The binder covers a surface of a DUF2778 domain-containing protein from Alteromonadales, made up of a short helix, parts of the strands nearby and several loops. The structures and binding outcomes described here are all computed, and none has been checked by experiment.

Target sequence: MKMIFSIEARKLYVQSSTFSGTYPATSGRGECRNNNSKSCQKAEWQGPIPVGNYIIRSSDLSDPGIIGDLARNTRGDWGDWRVRLIPATGTQTYGRKGFFLHGGSKSGSAGCIDIGGGISGSRETNLIKSMIMASGTVQLEVR

Starting binder, a 65-residue minibinder: SEELDREIREEFIKYGGEKLYEYYKAAASGKPLSDEEFKEILSLIKENSDEPEFLANAVFDVLER

A model of the two together, with the target as the first chain:
């Protein structure tokens, strides 16, 4: 199973031998939202997830935590799950760390890939979670 | 509820110590945070977590930044 996130196109492509799907997705905040310029990729606290390759493991699935739950009550839905995005060898992260994929209606998070779709997206985001669980390990390319 | 408030306090302490929780309380009471105070908040998160940007996004939402 493979995923491709295009920062500029605002799309997450999900593909396996039995499935192909495309989902709206965003990364970065403020002036760096959906901006894959090198200056934005370097921008700690603002930039999108840096361009490169990442590894997703089902063992890294978790809940967003209490602060994430509190943010959902104030700013919108962050979804019911997140998974860490581990930079593969050779991916330049500019010293930034702690990148995640998560769902919900929230858009424009620094360093994370936010799967869009609001309330209607819950079924689709749970399908993505289920495919991660079934695959065990997923390759993600960010472009 | 009192249980939720305790859990919120413990979570803020986990990610930035008692000082992060004090900043949260100040913002919740309507006190504006300076740019310098906000930079200190981010520094506290970075020093205390291996997921600083995820936590900062949530803190931005809670503190309305």
């Amino acid at each position: 199973m493979k995923m491709i996130f295009s920062i500029e196109a605002r799309k997450l492509y999900v593909q396996s031998s039995t499935f192909s799907g495309t989902y709206p997705a965003t990364s970065g905040r403020g002036e760096c939202r959906n901006n894959n310029s090198k200056s934005c990729q370097k921008a700690e606290w603002q930039g999108p997830i840096p361009v490169g390759n990442y590894i997703i493991r089902s063992s890294d699935l978790s809940d967003p935590g209490i602060i994430g739950d509190l943010a959902r009550n104030t700013r919108g839905d962050w979804g019911d799950w997140r998974v860490r995005l581990i930079p593969a060898t050779g991916t330049q992260t500019y010293g930034r760390k702690g990148f995640f994929l998560h769902g919900g209606s929230k858009s424009g998070s620094a360093g994370c890939i936010d799967i869009g779709g609001g309330i209607s997206g819950s079924r689709e985001t749970n399908l993505i979670k289920s495919m991660i669980m079934a695959s065990g390990t997923v390759q993600l390319e960010v472009r | 509820s009192e249980e939720l408030d305790r859990e919120i306090r413990e979570e803020f302490i986990k990610y930035g110590g008692e000082k992060l929780y004090e900043y949260y309380k100040a913002a919740a009471s309507g006190k504006p945070l300076s740019d310098e105070e906000f930079k200190e908040i981010l520094s506290l998160i970075k020093e205390n977590s291996d997921e600083p940007e995820f936590l900062a996004n949530a803190v931005f939402d809670v503190l309305e930044r």

The binder's first helix lies against the target's I66, I67 and L70, and its third reaches E44 and W45. The loop that follows meets the target's R82 and R84, and the fourth helix runs past W45, W78 and F100. Each candidate makes a few swaps in the incumbent, the best binder so far, and is compared with it.

## Candidate 1

When it comes to E11L, S29K and F60L, predicted binding gets worse. In the first helix, E11 hydrogen-bonds to the backbone of the target's I66, which a leucine side chain cannot do. F60 rests on the target's R29, while S29 has no steady contact. The variant has no reliable pose, so the cause is uncertain, and the starting binder stays.

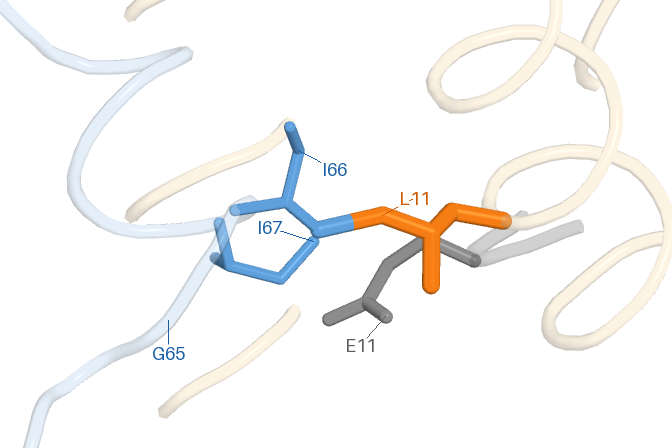
E11L beside the target's G65, I66 and I67, with the old side chain gray, the new one orange and target residues blue. In every panel, a dashed line is a polar contact in that particular model; some don't hold up in repeat predictions, and the text doesn't count them.

## Candidate 2

For the F54Y and A58I variant, the interface is predicted to bind better. Both swaps sit in the fourth helix. Y54 keeps the target's W78, R82, F100 and C112 but lets go of P64 and H102. I58 retains alanine's contacts with the target's I67 and W78 and adds G68, so the larger side chain may fill spare room. Neither swap can take sole credit, and both carry forward.

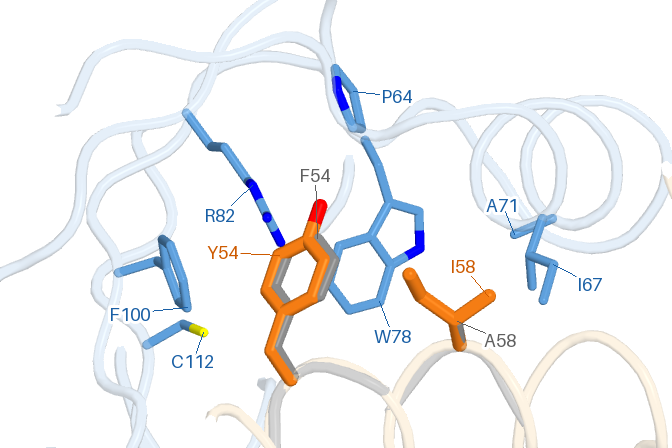
F54Y and A58I among the target's P64, I67, A71, W78, R82, F100 and C112.

## Candidate 3

Next come P32K, A56M and D61A, and the computed verdict is an improved binder. K32, in a loop, makes no steady contact. M56 extends from the target's W45 to R29. A61 gives up a hydrogen bond to the target's W78 and a salt bridge with K106, but stays against R75 and forms a backbone hydrogen bond to T74. Perhaps aspartate's bonds do not repay the cost of stripping water from its charge. All three swaps enter the incumbent.

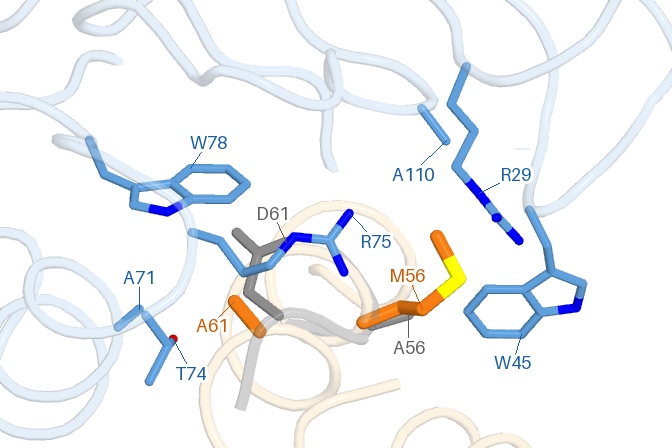
D61A and A56M with the target's R29, W45, A71, T74, R75, W78 and A110.

## Candidate 4

The binder with F12L and E51K should bind far less avidly than the incumbent, according to the prediction. F12, in the first helix, rests on the target's I67, and the loop residue E51 forms a salt bridge with the target's R82. Lysine would turn that attraction into repulsion, a plausible explanation, although no dependable pose emerges. Both swaps are dropped.

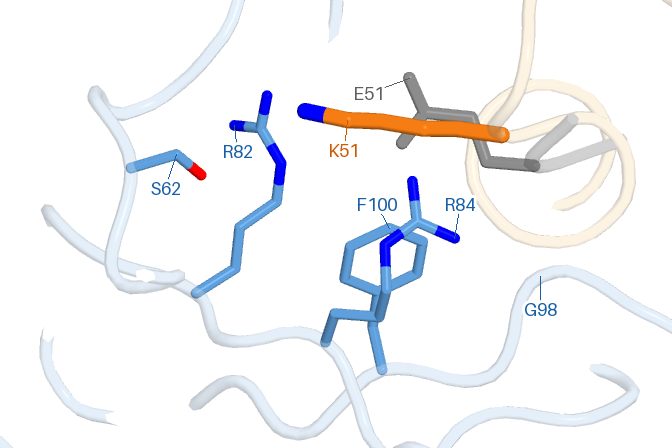
E51K near the target's S62, R82, R84, G98 and F100.

## Candidate 5

As a result of E11D, D50Y and I58V, predicted affinity decreases sharply. Shortening E11 may put the backbone of the target's I66 and I67 out of reach. Tyrosine cannot replace D50's salt bridge with the target's R84, and valine offers less surface to I67 and W78. These remain guesses, since the variant cannot be placed reliably, and the incumbent stands.

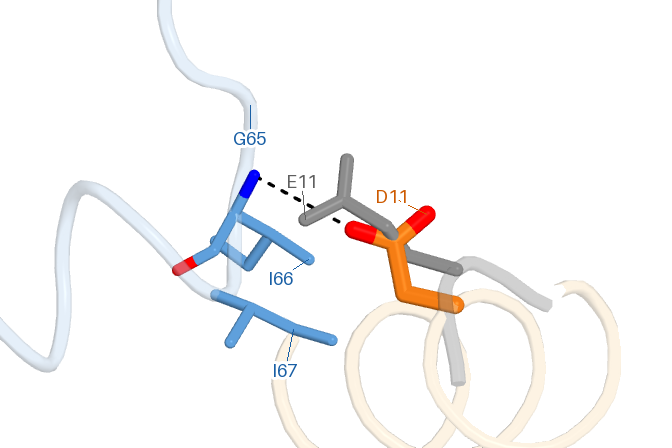
E11D beside the target's G65, I66 and I67.

## Candidate 6

With Y15H and L55I, modelled binding gets better. Y15, in the first helix, leans on the target's I67, whereas histidine only grazes it. Position 55, previously without steady contact, now brushes I67 too. Elsewhere, binder F12 gains the target's L70 and binder I45 gains W45, while E11 loses its hydrogen bonds. The swapped residues' own contacts do not explain the gain, which may reflect a subtle repositioning. Both swaps are kept.

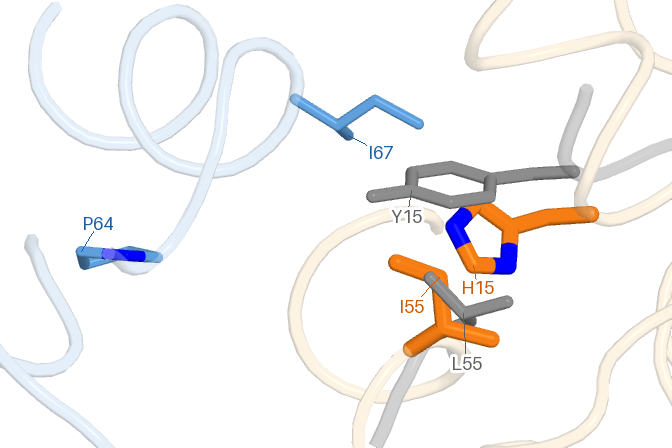
Y15H and L55I next to the target's P64 and I67.

## Candidate 7

For the F12R and N57Y variant, the interface is expected to bind far worse. Arginine puts a charge where F12 meets the target's nonpolar I67 and L70. N57, in the fourth helix, fits against the target's W78, S109 and A110 and hydrogen-bonds to the A110 backbone, where tyrosine may be too bulky. No trustworthy pose is found, and neither swap survives.

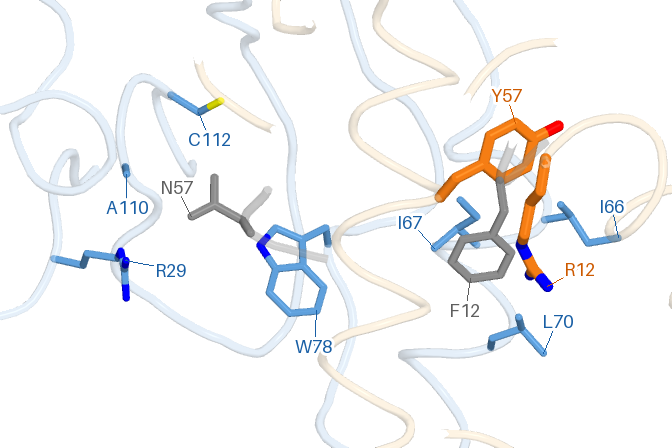
N57Y and F12R, laid onto the earlier design's pose, with the target's R29, I66, I67, L70, W78, A110 and C112.

## Candidate 8

For Y54K, M56L and A61R, the predicted verdict is a severely impaired binder. Y54 nestles among the target's R82, F100, H102 and C112, and A61 sits against R75 and W78. Both would now bring positive charge up to an arginine, while position 56 stays nonpolar. Repulsion and crowding are plausible, but there is no settled pose to show them. The incumbent remains.

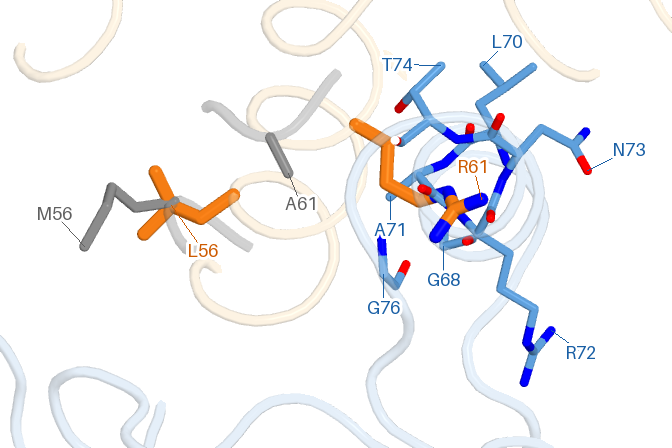
A61R and M56L, laid onto the earlier design's pose, with the target's G68, L70, A71, R72, N73, T74 and G76.

## Candidate 9

The binder with F12H and Y24F is expected to bind much less avidly than the incumbent. F24, in the second helix, keeps tyrosine's contact with the target's L70. H12 loses L70 and hardly reaches I67. Leucine, arginine and histidine at position 12 have all appeared in poorer candidates, suggesting that this patch prefers a large nonpolar ring, though each came with another swap. The pair is discarded.

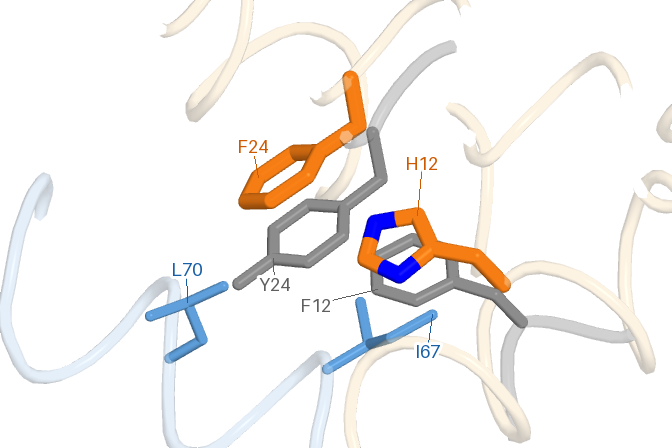
F12H and Y24F against the target's I67 and L70.

## Candidate 10

As a result of E53L and R65Q, computed affinity falls steeply. Early in the fourth helix, E53 forms a salt bridge with the target's R96, hydrogen-bonds to the W45 backbone and lies against K97, F99 and G111. Leucine retains only packing with W45 and F99. The terminal residue 65 is marginally engaged before and after, so the lost polar network is the likelier cause. Neither swap is kept.

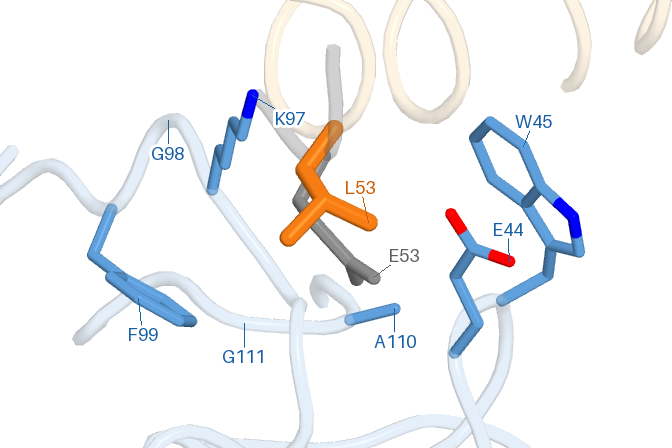
E53L among the target's E44, W45, K97, G98, F99, A110 and G111.

## Candidate 11

When it comes to E51R and A61L, predicted binding gets much worse, and no reliable pose emerges. Arginine, like lysine earlier, would set a positive charge against the target's R82. Leucine may also crowd the target's R75 and W78, where alanine fits. The two effects cannot be separated, and the incumbent is unchanged.

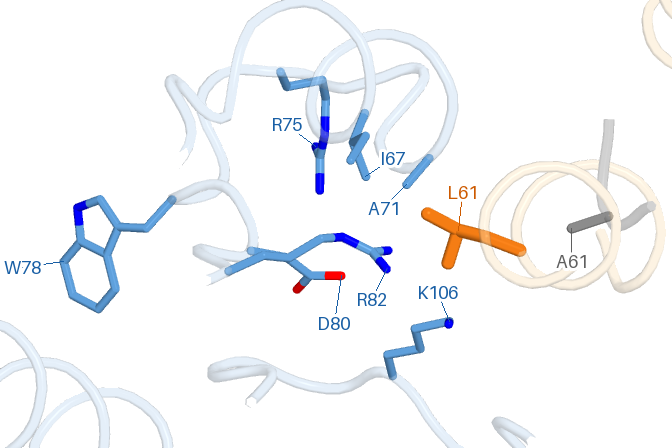
A61L with the target's I67, A71, R75, W78, D80, R82 and K106.

## Candidate 12

For the L42V, M56V and N57M variant, the modelled interface binds far worse. Binder L42, in the third helix, and M56 both touch the target's W45, and the shorter valines may cover it less well. Methionine lacks the amide with which N57 can bond to the target's A110 backbone. Without a dependable pose these are only inferences, and the swaps are set aside.

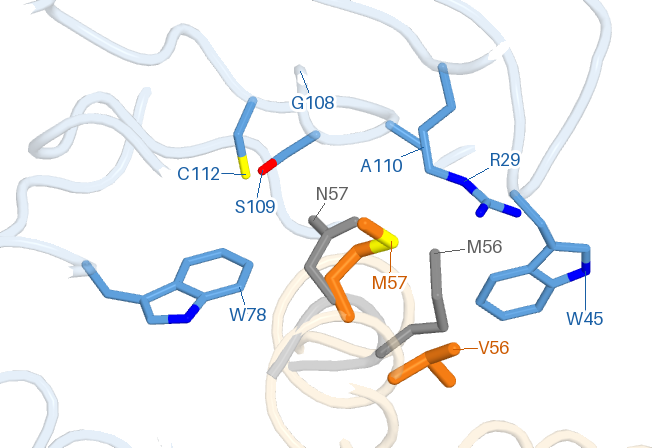
N57M and M56V near the target's R29, W45, W78, G108, S109, A110 and C112.

## Candidate 13

For Y54F, N57D and I58V, the computed verdict is a greatly impaired binder. F54 keeps tyrosine's contacts and adds the target's W78. D57 retains the bond to the target's A110, and gains one to S109 and a salt bridge with R29. V58 loses the target's G68, and binder E53 loses its bond to the W45 backbone. The contacts do not readily explain so large a drop. The incumbent holds.

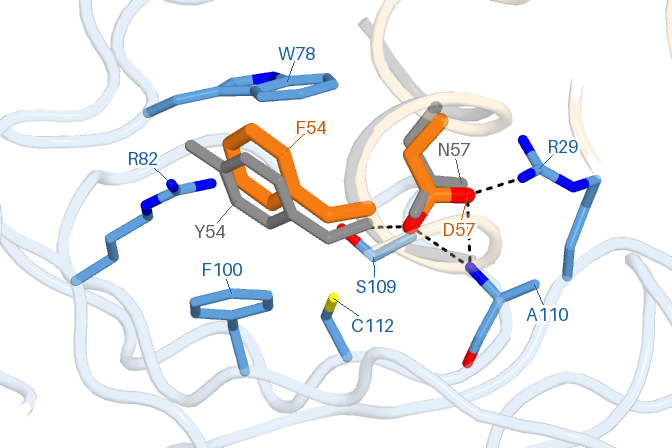
Y54F and N57D with the target's R29, W78, R82, F100, S109, A110 and C112.

## Candidate 14

The binder with E11L, E37K and E53N is predicted to bind far less avidly than the incumbent. L11 keeps the target's I67 but loses I66, and position 37 has no steady contact either way. N53 bonds to the target's K97 backbone but gives up R96 and W45. As with leucine, the result suggests that glutamate's reach and charge matter here. None of the swaps advances.

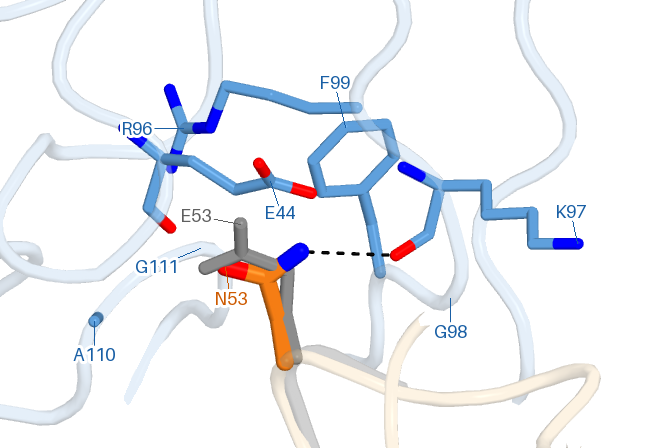
E53N among the target's E44, R96, K97, G98, F99, A110 and G111.

## Candidate 15

As a result of N57D and V62I, predicted affinity decreases. D57 again pairs with the target's R29, but this time loses W78. I62, late in the fourth helix, adds the target's I67 to L70 and A71, while binder V59 loses I67. A new salt bridge is no guarantee of progress, perhaps because partly burying a charge is costly. The incumbent stays.

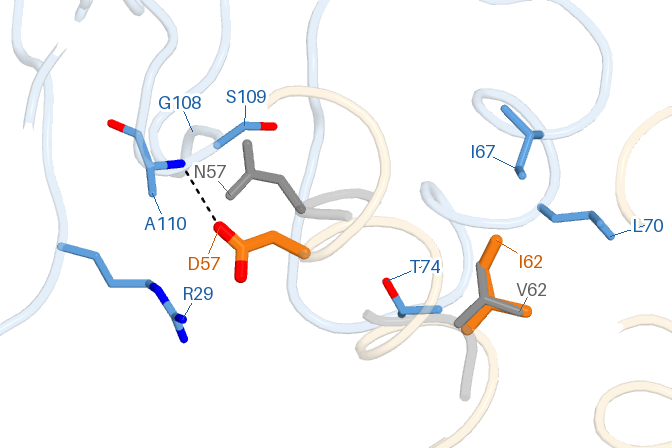
N57D and V62I with the target's R29, I67, L70, T74, G108, S109 and A110.

## Candidate 16

With F38K and M56A, computed binding gets better. Position 38, in the third helix, has no steady target contact before or after. Restoring alanine at 56 keeps the target's W45 and releases R29, so methionine's extra reach appears dispensable. The contacts do not account for the gain, and both swaps are kept.

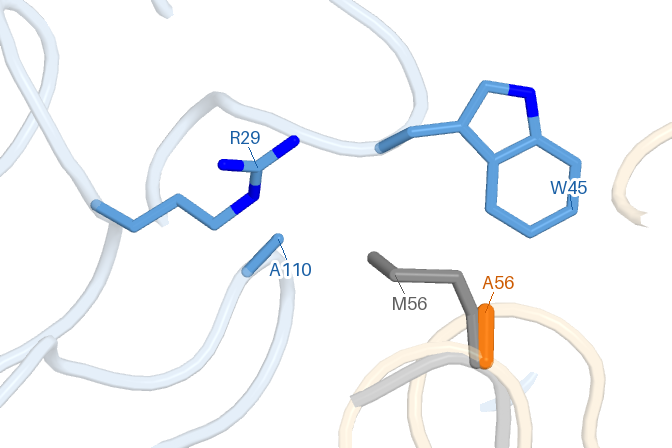
M56A beside the target's R29, W45 and A110.

## The resulting binder

Candidate 16 is the best overall, with a confidently modelled interface and far better predicted binding than the start. It carries Y15H, P32K, F38K, F54Y, L55I, A58I and D61A.

Final sequence: SEELDREIREEFIKHGGEKLYEYYKAAASGKKLSDEEKKEILSLIKENSDEPEYIANIVFAVLER

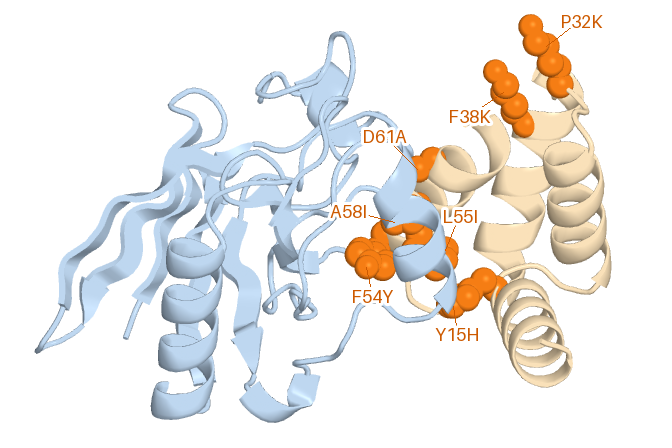
The whole final complex, with the target pale blue, the binder pale orange and side chains that differ from the start as orange spheres.

## What this target wants

The predictions favor nonpolar cover for the target's I67 and L70, supplied by binder I8, F12, Y24, I58, V59 and V62. The target's W45 likewise takes binder L42, I45, P52 and a small A56. An aromatic residue at binder position 54, tyrosine in the best design, suits the pocket by the target's F100 and H102, and alanine at 61 suits the space beside W78.

They also favor acidic binder residues facing the target's arginines: D50 for R84, E51 for R82 and E53 for R96. A neutral N57 supplies the hydrogen bond to the target's A110 backbone, and E11 is best retained beside I67.

The changes to avoid are positive charge at binder positions 51, 54 or 61, bulk at 57 or 61, aspartate at 57, a shorter side chain at 58, and replacement of F12 or E53. Because every candidate combines swaps, these are recurring or chemically plausible patterns rather than isolated effects.